Target: PadR family transcriptional regulator (the sequence may be one domain of it)

Target sequence: MAIQHAVLALLARGPSYGYELKGAFEAAVGPQWGPLNIGHLYQILDRLSRDGLVVAERRSQPVKPDRVVYEITADGRAELDRWLTAPSPRSGGFRDDFFLKVTAAARSGEASVVRSVLTNQRGHLLRELRNLDGLRRRADDPVVRLLLSAAGRHVEADLAFVDDAEAALLADGGVTLAGLADAPPSDRSAGRAARADPIDAAARPDDGTGPTRAAG

Binder, starting design: SDDSEENEAIKEYIKEQIDYLIALAFLLEAALFEDPGGSDNDIIREIIRQMQEEIARLERLLEQYQ

Predicted complex (target, then binder):
Amino acid sequence: MAIQHAVLALLARGPSYGYELKGAFEAAVGPQWGPLNIGHLYQILDRLSRDGLVVAERRSQPVKPDRVVYEITADGRAELDRWLTAPSPRSGGFRDDFFLKVTAAARSGEASVVRSVLTNQRGHLLRELRNLDGLRRRADDPVVRLLLSAAGRHVEADLAFVDDAEAALLADGGVTLAGLADAPPSDRSAGRAARADPIDAAARPDDGTGPTRAAG
Amino acid sequence: SDDSEENEAIKEYIKEQIDYLIALAFLLEAALFEDPGGSDNDIIREIIRQMQEEIARLERLLEQYQ
């Protein structure tokens, strides 16, 4: 679906030769996977033509070889407009690969495993955010800046999740979302039901007053 | 079986993610072709490179479900 609408968007600006679409598509995928994916592009072009969304015309050239020219139809423009104006559904909120990793680490019952997973991810995300911010400050084109801002916002959301996981899984001796540890705590006495001493209850020393969120 | 159906659902999800990345990289590559002297072209190439790294990662992940 996504590639079909990208083709329609490119052709909405004017007719294109098939070899130009091929060249841009191969460059987009890159040298490792581009050749494996080019048949996919031609299958999409054939489907769009069969569905009446584009027309393909063989043109004789004075210098050879013959070339196929693709042009969007009125139905293709209507399909593009339908897709552009429809809201994009957000993909499933529970299909986060890192959330699975955090959940698995939490079920190990080892705070050191959870801490390592969160620390490693945070370091990676902070490096990525710095790179995106550097590119964004240099970009002049509003669409390019918007893409970099969108990427940065997603990294910031992932960093916030890392902070949330740290607070939920490691603070106050491993307090869970239900307020009780379901896995063996790594830093606290599992057999003590009484309110922990202030030492045992110190999540970070200042849950409301300390350094807050991103370690940036 | 349930395992076979779950594998097919995972493969379809991965393929959808690959298709979105390719589609966006495709639009960016077309912009490079249309304006070879664009002032942001080095940045656009870096964005495409990052998308290509993710495409490659997902293609390898997809191979693990064969």
């Amino acid at each position: 679906m996504a590639i079909q609408h990208a083709v329609l968007a490119l052709l909405a600006r004017g007719p294109s030769y098939g070899y130009e679409l091929k060249g841009a598509f191969e460059a987009a995928v890159g040298p490792q996977w581009g050749p494996l994916n080019i048949g996919h592009l031609y299958q999409i072009l054939d489907r769009l033509s069969r569905d009446g969304l584009v027309v393909a015309e063989r043109r004789s050239q004075p210098v050879k070889p013959d070339r196929v020219v693709y042009e969007i139809t009125a139905d293709g423009r209507a399909e593009l407009d339908r897709w552009l104006t429809a809201p994009s559904p957000r993909s499933g909120g529970f299909r986060d690969d890192f959330f699975l990793k955090v959940t698995a680490a939490a079920r190990s019952g080892e705070a050191s495993v959870v801490r390592s997973v969160l620390t490693n991810q945070r370091g990676h995300l902070l490096r990525e955010l710095r790179n995106l911010d550097g590119l964004r400050r240099r970009a002049d084109d509003p669409v390019v800046r918007l893409l970099l801002s969108a990427a940065g916002r997603h990294v910031e959301a992932d960093l916030a999740f890392v902070d949330d996981a740290e607070a939920a899984l490691l603070a106050d001796g491993g307090v869970t979302l239900a307020g009780l540890a379901d896995a063996p705590p790594s830093d606290r006495s599992a057999g003590r039901a009484a309110r922990a001493d202030p030492i045992d209850a110190a999540a970070r020393p200042d849950d409301g007053t300390g350094p807050t969120r991103a370690a940036g | 079986s349930d395992d076979s159906e779950e594998n097919e659902a995972i493969k379809e999800y991965i393929k959808e993610q690959i298709d979105y990345l390719i589609a966006l990289a495709f639009l960016l590559e077309a912009a490079l072709f249309e304006d070879p002297g664009g002032s942001d072209n080095d940045i656009i190439r870096e964005i495409i490179r990052q998308m290509q790294e993710e495409i490659a990662r997902l293609e390898r992940l997809l191979e693990q479900y064969q």

All structures and binding outcomes here are computed, not measured, so whether any of these designs really binds is unknown.

## Design 1: positions 19, 26 and 44

Does p.Asp19Glu + p.Phe26Met + p.Ile44Tyr impair binding of this binder to the target?

Prediction: Yes, binding is impaired, and the starting design remains the best so far. In helix 1, Phe26 packs against target Leu10, Leu21, Ala24, Phe25 and Leu41; Met26 keeps only Phe25. Glu19 holds Ile3 and gains a hydrogen bond to His40, while Tyr44 in helix 2 holds Val144 and gains one to Asp141. Losing the aromatic ring probably costs more than these polar gains return.

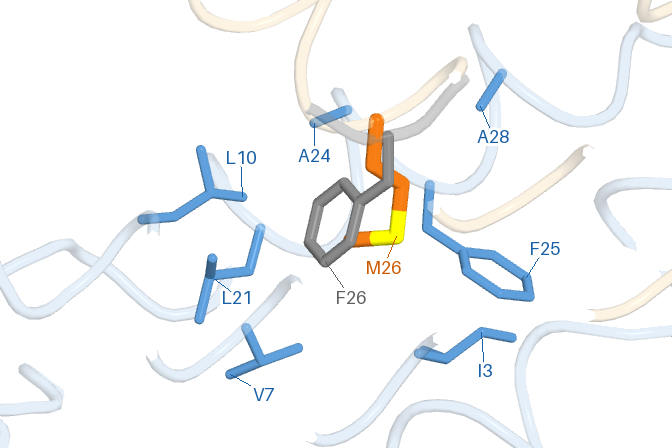
Close-up of p.Phe26Met, with the old side chain gray, the new one orange and target residues, including Leu10, Leu21 and Phe25, blue. Each close-up shows one of several predicted models, with close polar atoms joined by dashes; some don't hold up in repeat predictions, and the text doesn't count them.

## Design 2: positions 40, 46 and 47

Is the p.Asp40Glu + p.Glu46Ile + p.Ile47Ala variant predicted to strengthen or weaken binding to the target?

Prediction: It is predicted to weaken it, so nothing is carried forward. All three sites are in helix 2. Glu40 keeps a hydrogen bond to the backbone of target Asp141 but loses the one to Asp140, and its negative charge now sits near both aspartates. Ile46 still packs on Leu135. Ala47 loses Leu148, perhaps because its side chain is too small to reach.

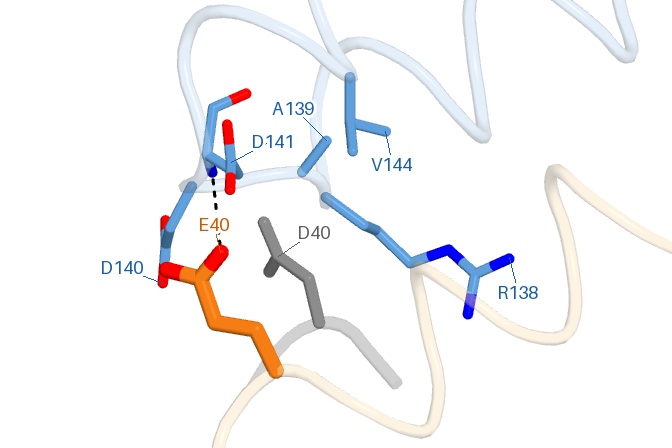
Close-up of p.Asp40Glu beside target Ala139, Asp140 and Asp141.

## Design 3: positions 27, 33 and 47

My supervisor asked me to check this, so I would be grateful for your help: is the p.Leu27Asp + p.Phe33Leu + p.Ile47Val version a better binder than the best design so far?

Prediction: No, it's expected to be a much poorer binder, and the starting design stands. The model finds no reliable placement for it, so there are no new contacts to compare. Before the change, Leu27 packs on target Ala6 and Leu10, Phe33 on Gly23 and Ala24, and Ile47 on Leu148. A likely problem is the negative charge of Asp27 facing a greasy surface.

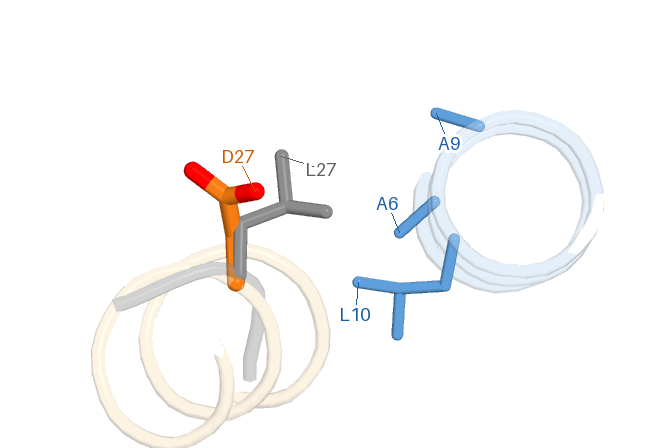
Close-up of p.Leu27Asp, laid onto the earlier design's pose, near target Ala6, Ala9 and Leu10.

## Design 4: positions 25, 29 and 60

Does p.Ala25Pro + p.Glu29Asp + p.Arg60Asn impair binding to the target?

Prediction: Yes, binding is impaired, and the mutations are dropped. In helix 1, Pro25 still packs on target Ala28, while Asp29 keeps Ala24 and Ala27 but loses Ala28. Asn60, in helix 2, lightly meets Gln32 and Trp33, where Arg60 has no steady contact. Proline suits the middle of a helix poorly, which may contribute; the contacts alone don't settle it.

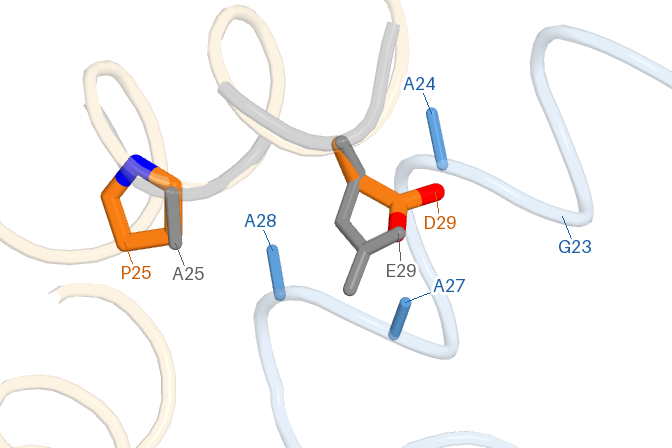
Close-up of p.Ala25Pro and p.Glu29Asp near target Ala24, Ala27 and Ala28.

## Design 5: positions 24, 43 and 47

Is the p.Leu24Lys + p.Ile43Asp + p.Ile47Leu variant predicted to strengthen or weaken binding?

Prediction: It is predicted to weaken it greatly, leaving the starting design in place. Again the model offers no dependable pose. Originally, Leu24 in helix 1 only grazes target Leu147; in helix 2, Ile43 packs on Leu135, Arg138 and Ala139, and Ile47 on Leu148. Charged Asp43 probably suits the nonpolar part of that surface badly, though the three changes can't be separated.

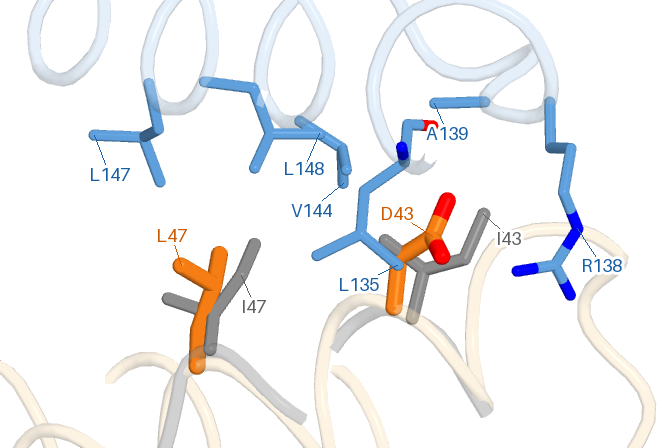
Close-up of p.Ile43Asp and p.Ile47Leu, laid onto the earlier design's pose, near target Leu135, Arg138 and Leu148.

## Design 6: positions 13, 24 and 30

My supervisor is asking again: is the p.Tyr13Glu + p.Leu24Tyr + p.Ala30Met version a better binder than the best design so far?

Prediction: No, they're expected to be on par, so the starting design is kept. All three helix 1 sites hold or gain contacts. Glu13 still packs on target Arg95 and adds a salt bridge to it; Tyr24 meets Leu147 more firmly; Met30 keeps Leu10 and adds Leu21 and Ala24. The contacts don't explain why this brings no predicted gain.

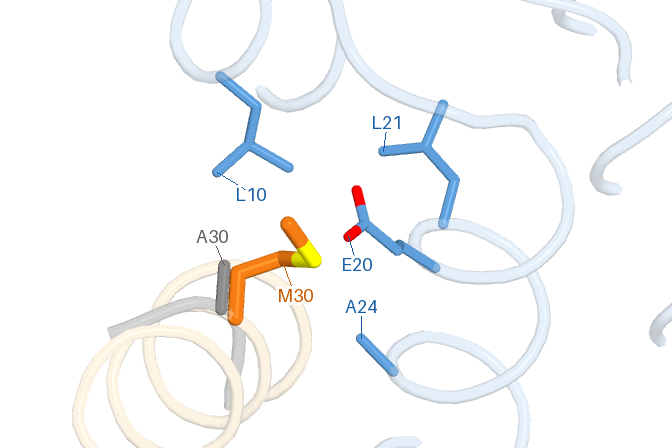
Close-up of p.Ala30Met near target Leu10, Leu21 and Ala24.

## Design 7: positions 22 and 59

Does p.Ile22Leu + p.Glu59Phe impair binding to the target?

Prediction: No, it improves predicted binding, and both mutations are carried forward. Leu22, in helix 1, keeps target Ile3, Phe25 and Val29 and adds Ala28. Phe59, in helix 2, keeps Trp33 and adds Leu36. Asp19 also gains a hydrogen bond to the backbone of Ala2, though Gln52 loses its packing on Ala28 and Val29. An aromatic ring probably suits Trp33 and Leu36 better than a charged glutamate.

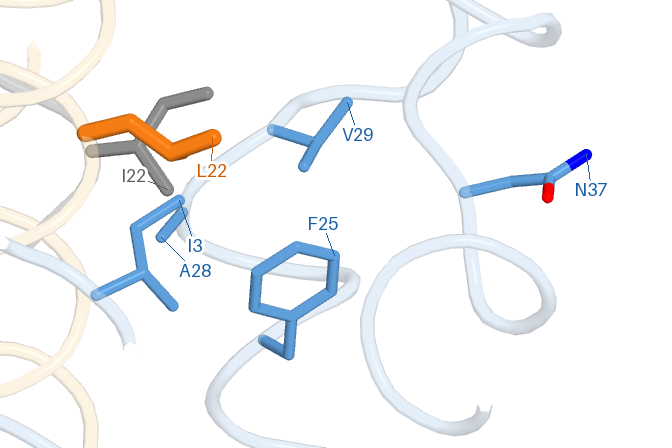
Close-up of p.Ile22Leu near target Ile3, Phe25, Ala28 and Val29.

## Design 8: positions 30, 33 and 40

Is the p.Ala30Glu + p.Phe33Asp + p.Asp40Glu variant predicted to strengthen or weaken binding?

Prediction: It is predicted to weaken it greatly, and design 7 remains the best so far. In helix 1, Glu30 keeps target Leu10 and adds Ala24, but Asp33 loses Gly23 and only brushes Ala24. Glu40, in helix 2, retains its hydrogen bonds to the backbone of Asp140 and Asp141. Replacing a large aromatic with a small charged residue at position 33 is a plausible cause.

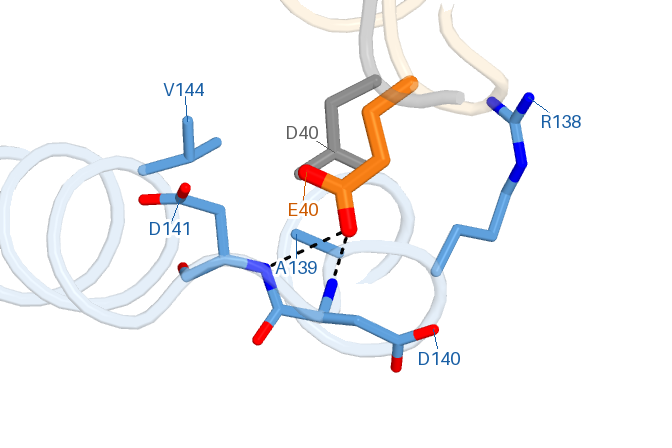
Close-up of p.Asp40Glu near target Ala139, Asp140 and Asp141.

## Design 9: positions 25 and 40

Another check for my supervisor: is the p.Ala25Trp + p.Asp40Tyr version a better binder than the best design so far?

Prediction: No, it's expected to be a far poorer binder, so design 7 stands. No trustworthy pose emerges. Beforehand, Ala25 in helix 1 sits against target Ala28, and Asp40 in helix 2 packs on Ala139 and Asp140 while hydrogen-bonding to the backbone of Asp140 and Asp141. Tryptophan may simply be too big for the space at position 25.

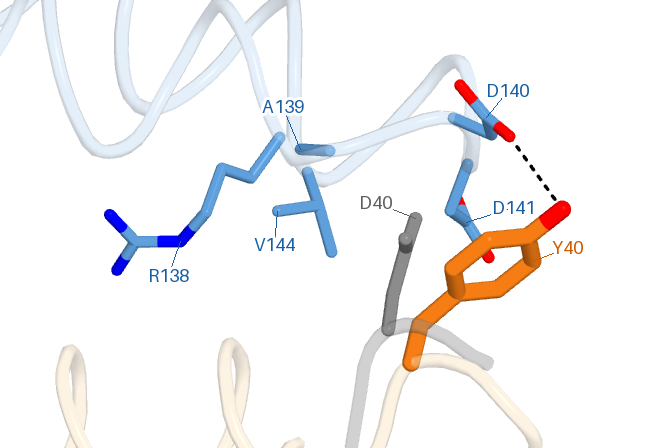
Close-up of p.Asp40Tyr near target Ala139, Asp140 and Asp141.

## Design 10: positions 19, 30 and 43

Does p.Asp19Ser + p.Ala30Val + p.Ile43Trp impair binding to the target?

Prediction: Yes, binding is badly impaired, and none of this is kept. In helix 1, Ser19 loses Asp19's hydrogen bonds to the backbone of target Met1 and Ala2, while Val30 still packs on Leu10. In helix 2, Trp43 keeps Leu135 but trades Arg138 and Ala139 for Val144 and Leu148. Serine's shorter, uncharged side chain may be part of the trouble.

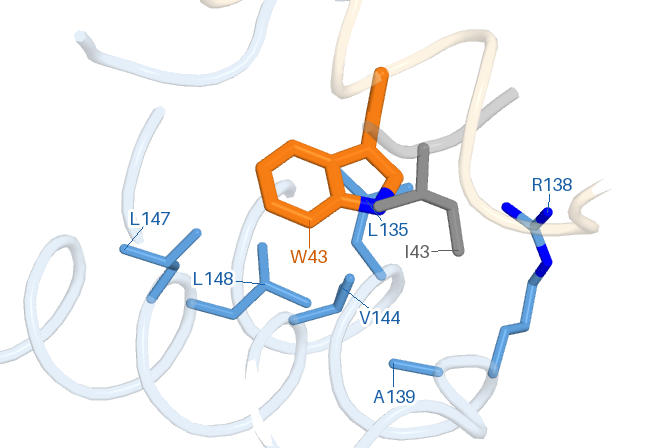
Close-up of p.Ile43Trp near target Leu135, Arg138, Val144 and Leu148.

## Design 11: positions 29, 31 and 55

Is the p.Glu29Ala + p.Ala31Met + p.Ile55Met variant predicted to strengthen or weaken binding?

Prediction: It is predicted to strengthen it, and all three mutations join those from design 7. Ala29, in helix 1, still packs on target Ala24, Ala27 and Ala28. Met31 newly grazes Asp141 and Val144. Met55, in helix 2, gives up Trp33 for light touches on Ala28 and Leu36. Removing a charge from beside three alanines may help, but the mutations are not tested apart.

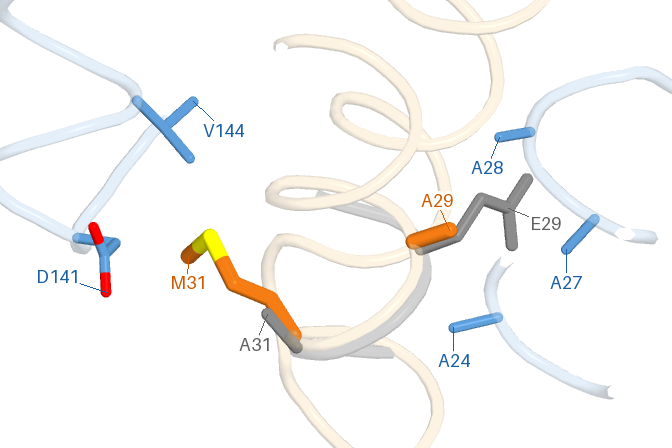
Close-up of p.Glu29Ala and p.Ala31Met near target Ala24, Ala27, Ala28 and Val144.

## Design 12: positions 27, 29 and 39

For my supervisor once more: is the p.Leu27Val + p.Ala29Leu + p.Ser39Thr version a better binder than the best design so far?

Prediction: No, it's expected to be a much poorer binder, and design 11 stays in front. In helix 1, Val27 loses target Leu10 and only skims Ala6, probably because valine is shorter than leucine. Leu29 loses Ala24. In the loop between the helices, Thr39 loses Ser39's hydrogen bond to Asp140.

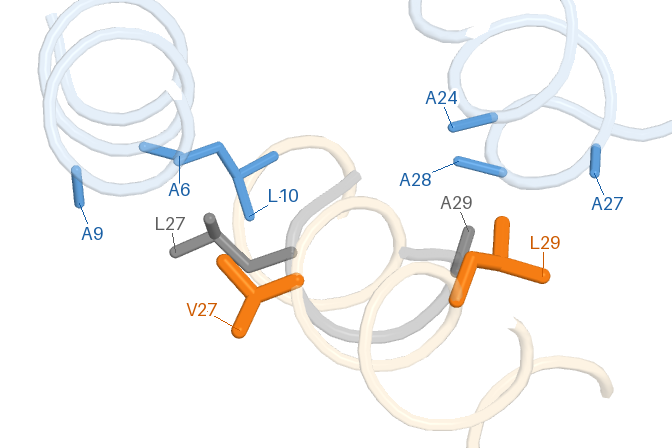
Close-up of p.Leu27Val and p.Ala29Leu near target Ala6, Leu10, Ala24 and Ala28.

## Design 13: positions 26 and 30

Does p.Phe26Gln + p.Ala30Phe impair binding to the target?

Prediction: Yes, binding is badly impaired, and design 11 is retained. Gln26 keeps target Ile3, Leu10, Ala24 and Phe25 but loses Ala6, Val7 and Leu21. Nearby in helix 1, Phe30 holds Leu10 and adds Glu20 and Ala24. Polar glutamine is probably a poor replacement for phenylalanine among so many nonpolar side chains.

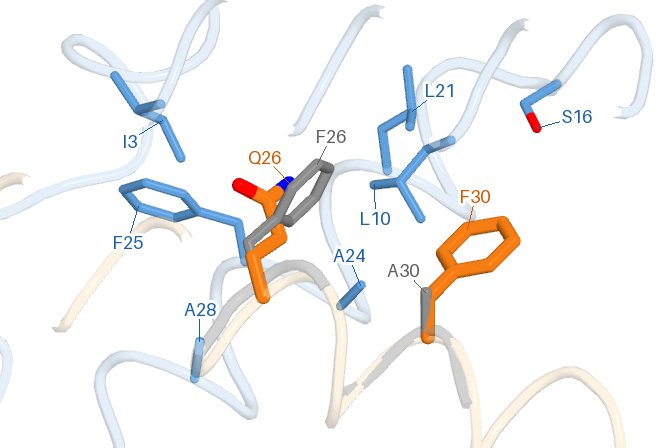
Close-up of p.Phe26Gln and p.Ala30Phe near target Ile3, Leu10, Leu21 and Phe25.

## Design 14: positions 23 and 24

Is the p.Ala23Val + p.Leu24Pro variant predicted to strengthen or weaken binding?

Prediction: It is predicted to weaken it, so design 11 still leads. In helix 1, Val23 keeps target Ala2 and Ile3, while Pro24 loses a slight touch on Leu147. Asp19, unchanged itself, loses its hydrogen bonds to the backbone of Ala2 and Ile3. Proline's poor fit within a helix may lie behind this.

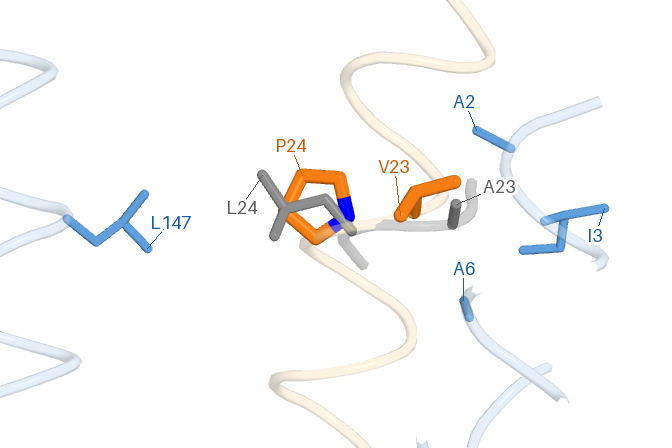
Close-up of p.Ala23Val and p.Leu24Pro near target Ala2, Ile3 and Leu147.

## Design 15: positions 10, 20 and 61

My supervisor would like this one checked too: is the p.Ile10Gln + p.Tyr20Lys + p.Leu61Glu version a better binder than the best design so far?

Prediction: Yes, it's expected to be the better binder, and all three mutations are carried forward. In helix 1, Gln10 now grazes target Arg95, and Lys20 keeps a light touch on Ala2 while adding Ser91. Glu61, in helix 2, has no steady contact, like Leu61 before it. These small changes don't really explain the gain.

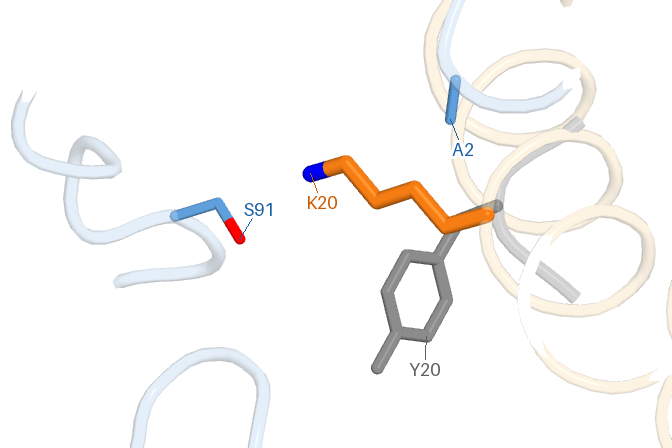
Close-up of p.Tyr20Lys near target Ala2 and Ser91.

## The best design overall

Design 15 is the overall best, predicted to bind far better than the starting design. It combines the mutations of designs 7, 11 and 15.

Final binder sequence: SDDSEENEAQKEYIKEQIDKLLALAFLLAAMLFEDPGGSDNDIIREIIRQMQEEMARLFRELEQYQ

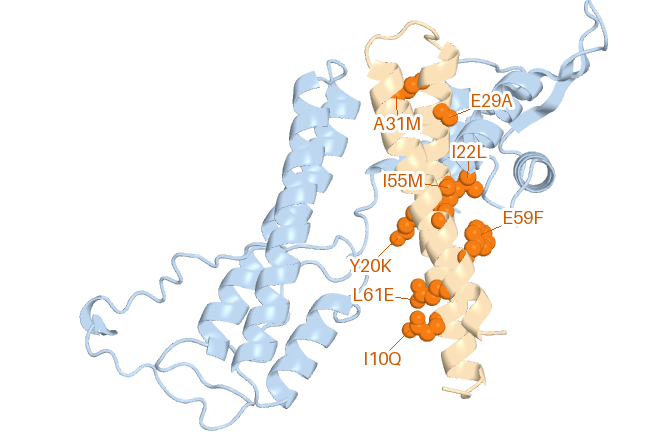
The whole final complex, with the target pale blue, the binder pale orange and the side chains that differ from the start shown as orange spheres.

## What does this target want from a binder?

Prediction: The models favor a greasy helix 1 face, with Leu22, Phe26, Leu27 and Phe33 meeting target residues such as Ile3, Leu10, Ala24 and Phe25. Every replacement tried at 26, 27 or 33 falls in a weaker design, always alongside other mutations.

Small residues suit the places where the helix runs close to the target: alanine at 25 and 29. Position 30 tolerates methionine in a design that breaks even, while glutamate, valine and phenylalanine there all occur in weaker ones.

Asp19 and Asp40 appear worth keeping for their hydrogen bonds to the target's backbone, even though Asp40 lies near the like-charged Asp140. In helix 2, isoleucine is the best-supported choice at 43 and 47, and Phe59 suits Trp33 and Leu36. Polar residues at 10, 20 and 61, where contact is slight or absent, accompany a predicted gain.

The predictions advise against charge on the greasy face, proline within helix 1 and tryptophan at 25 or 43. Since mutations were always tested in groups, each of these lessons is a lead rather than a proven rule.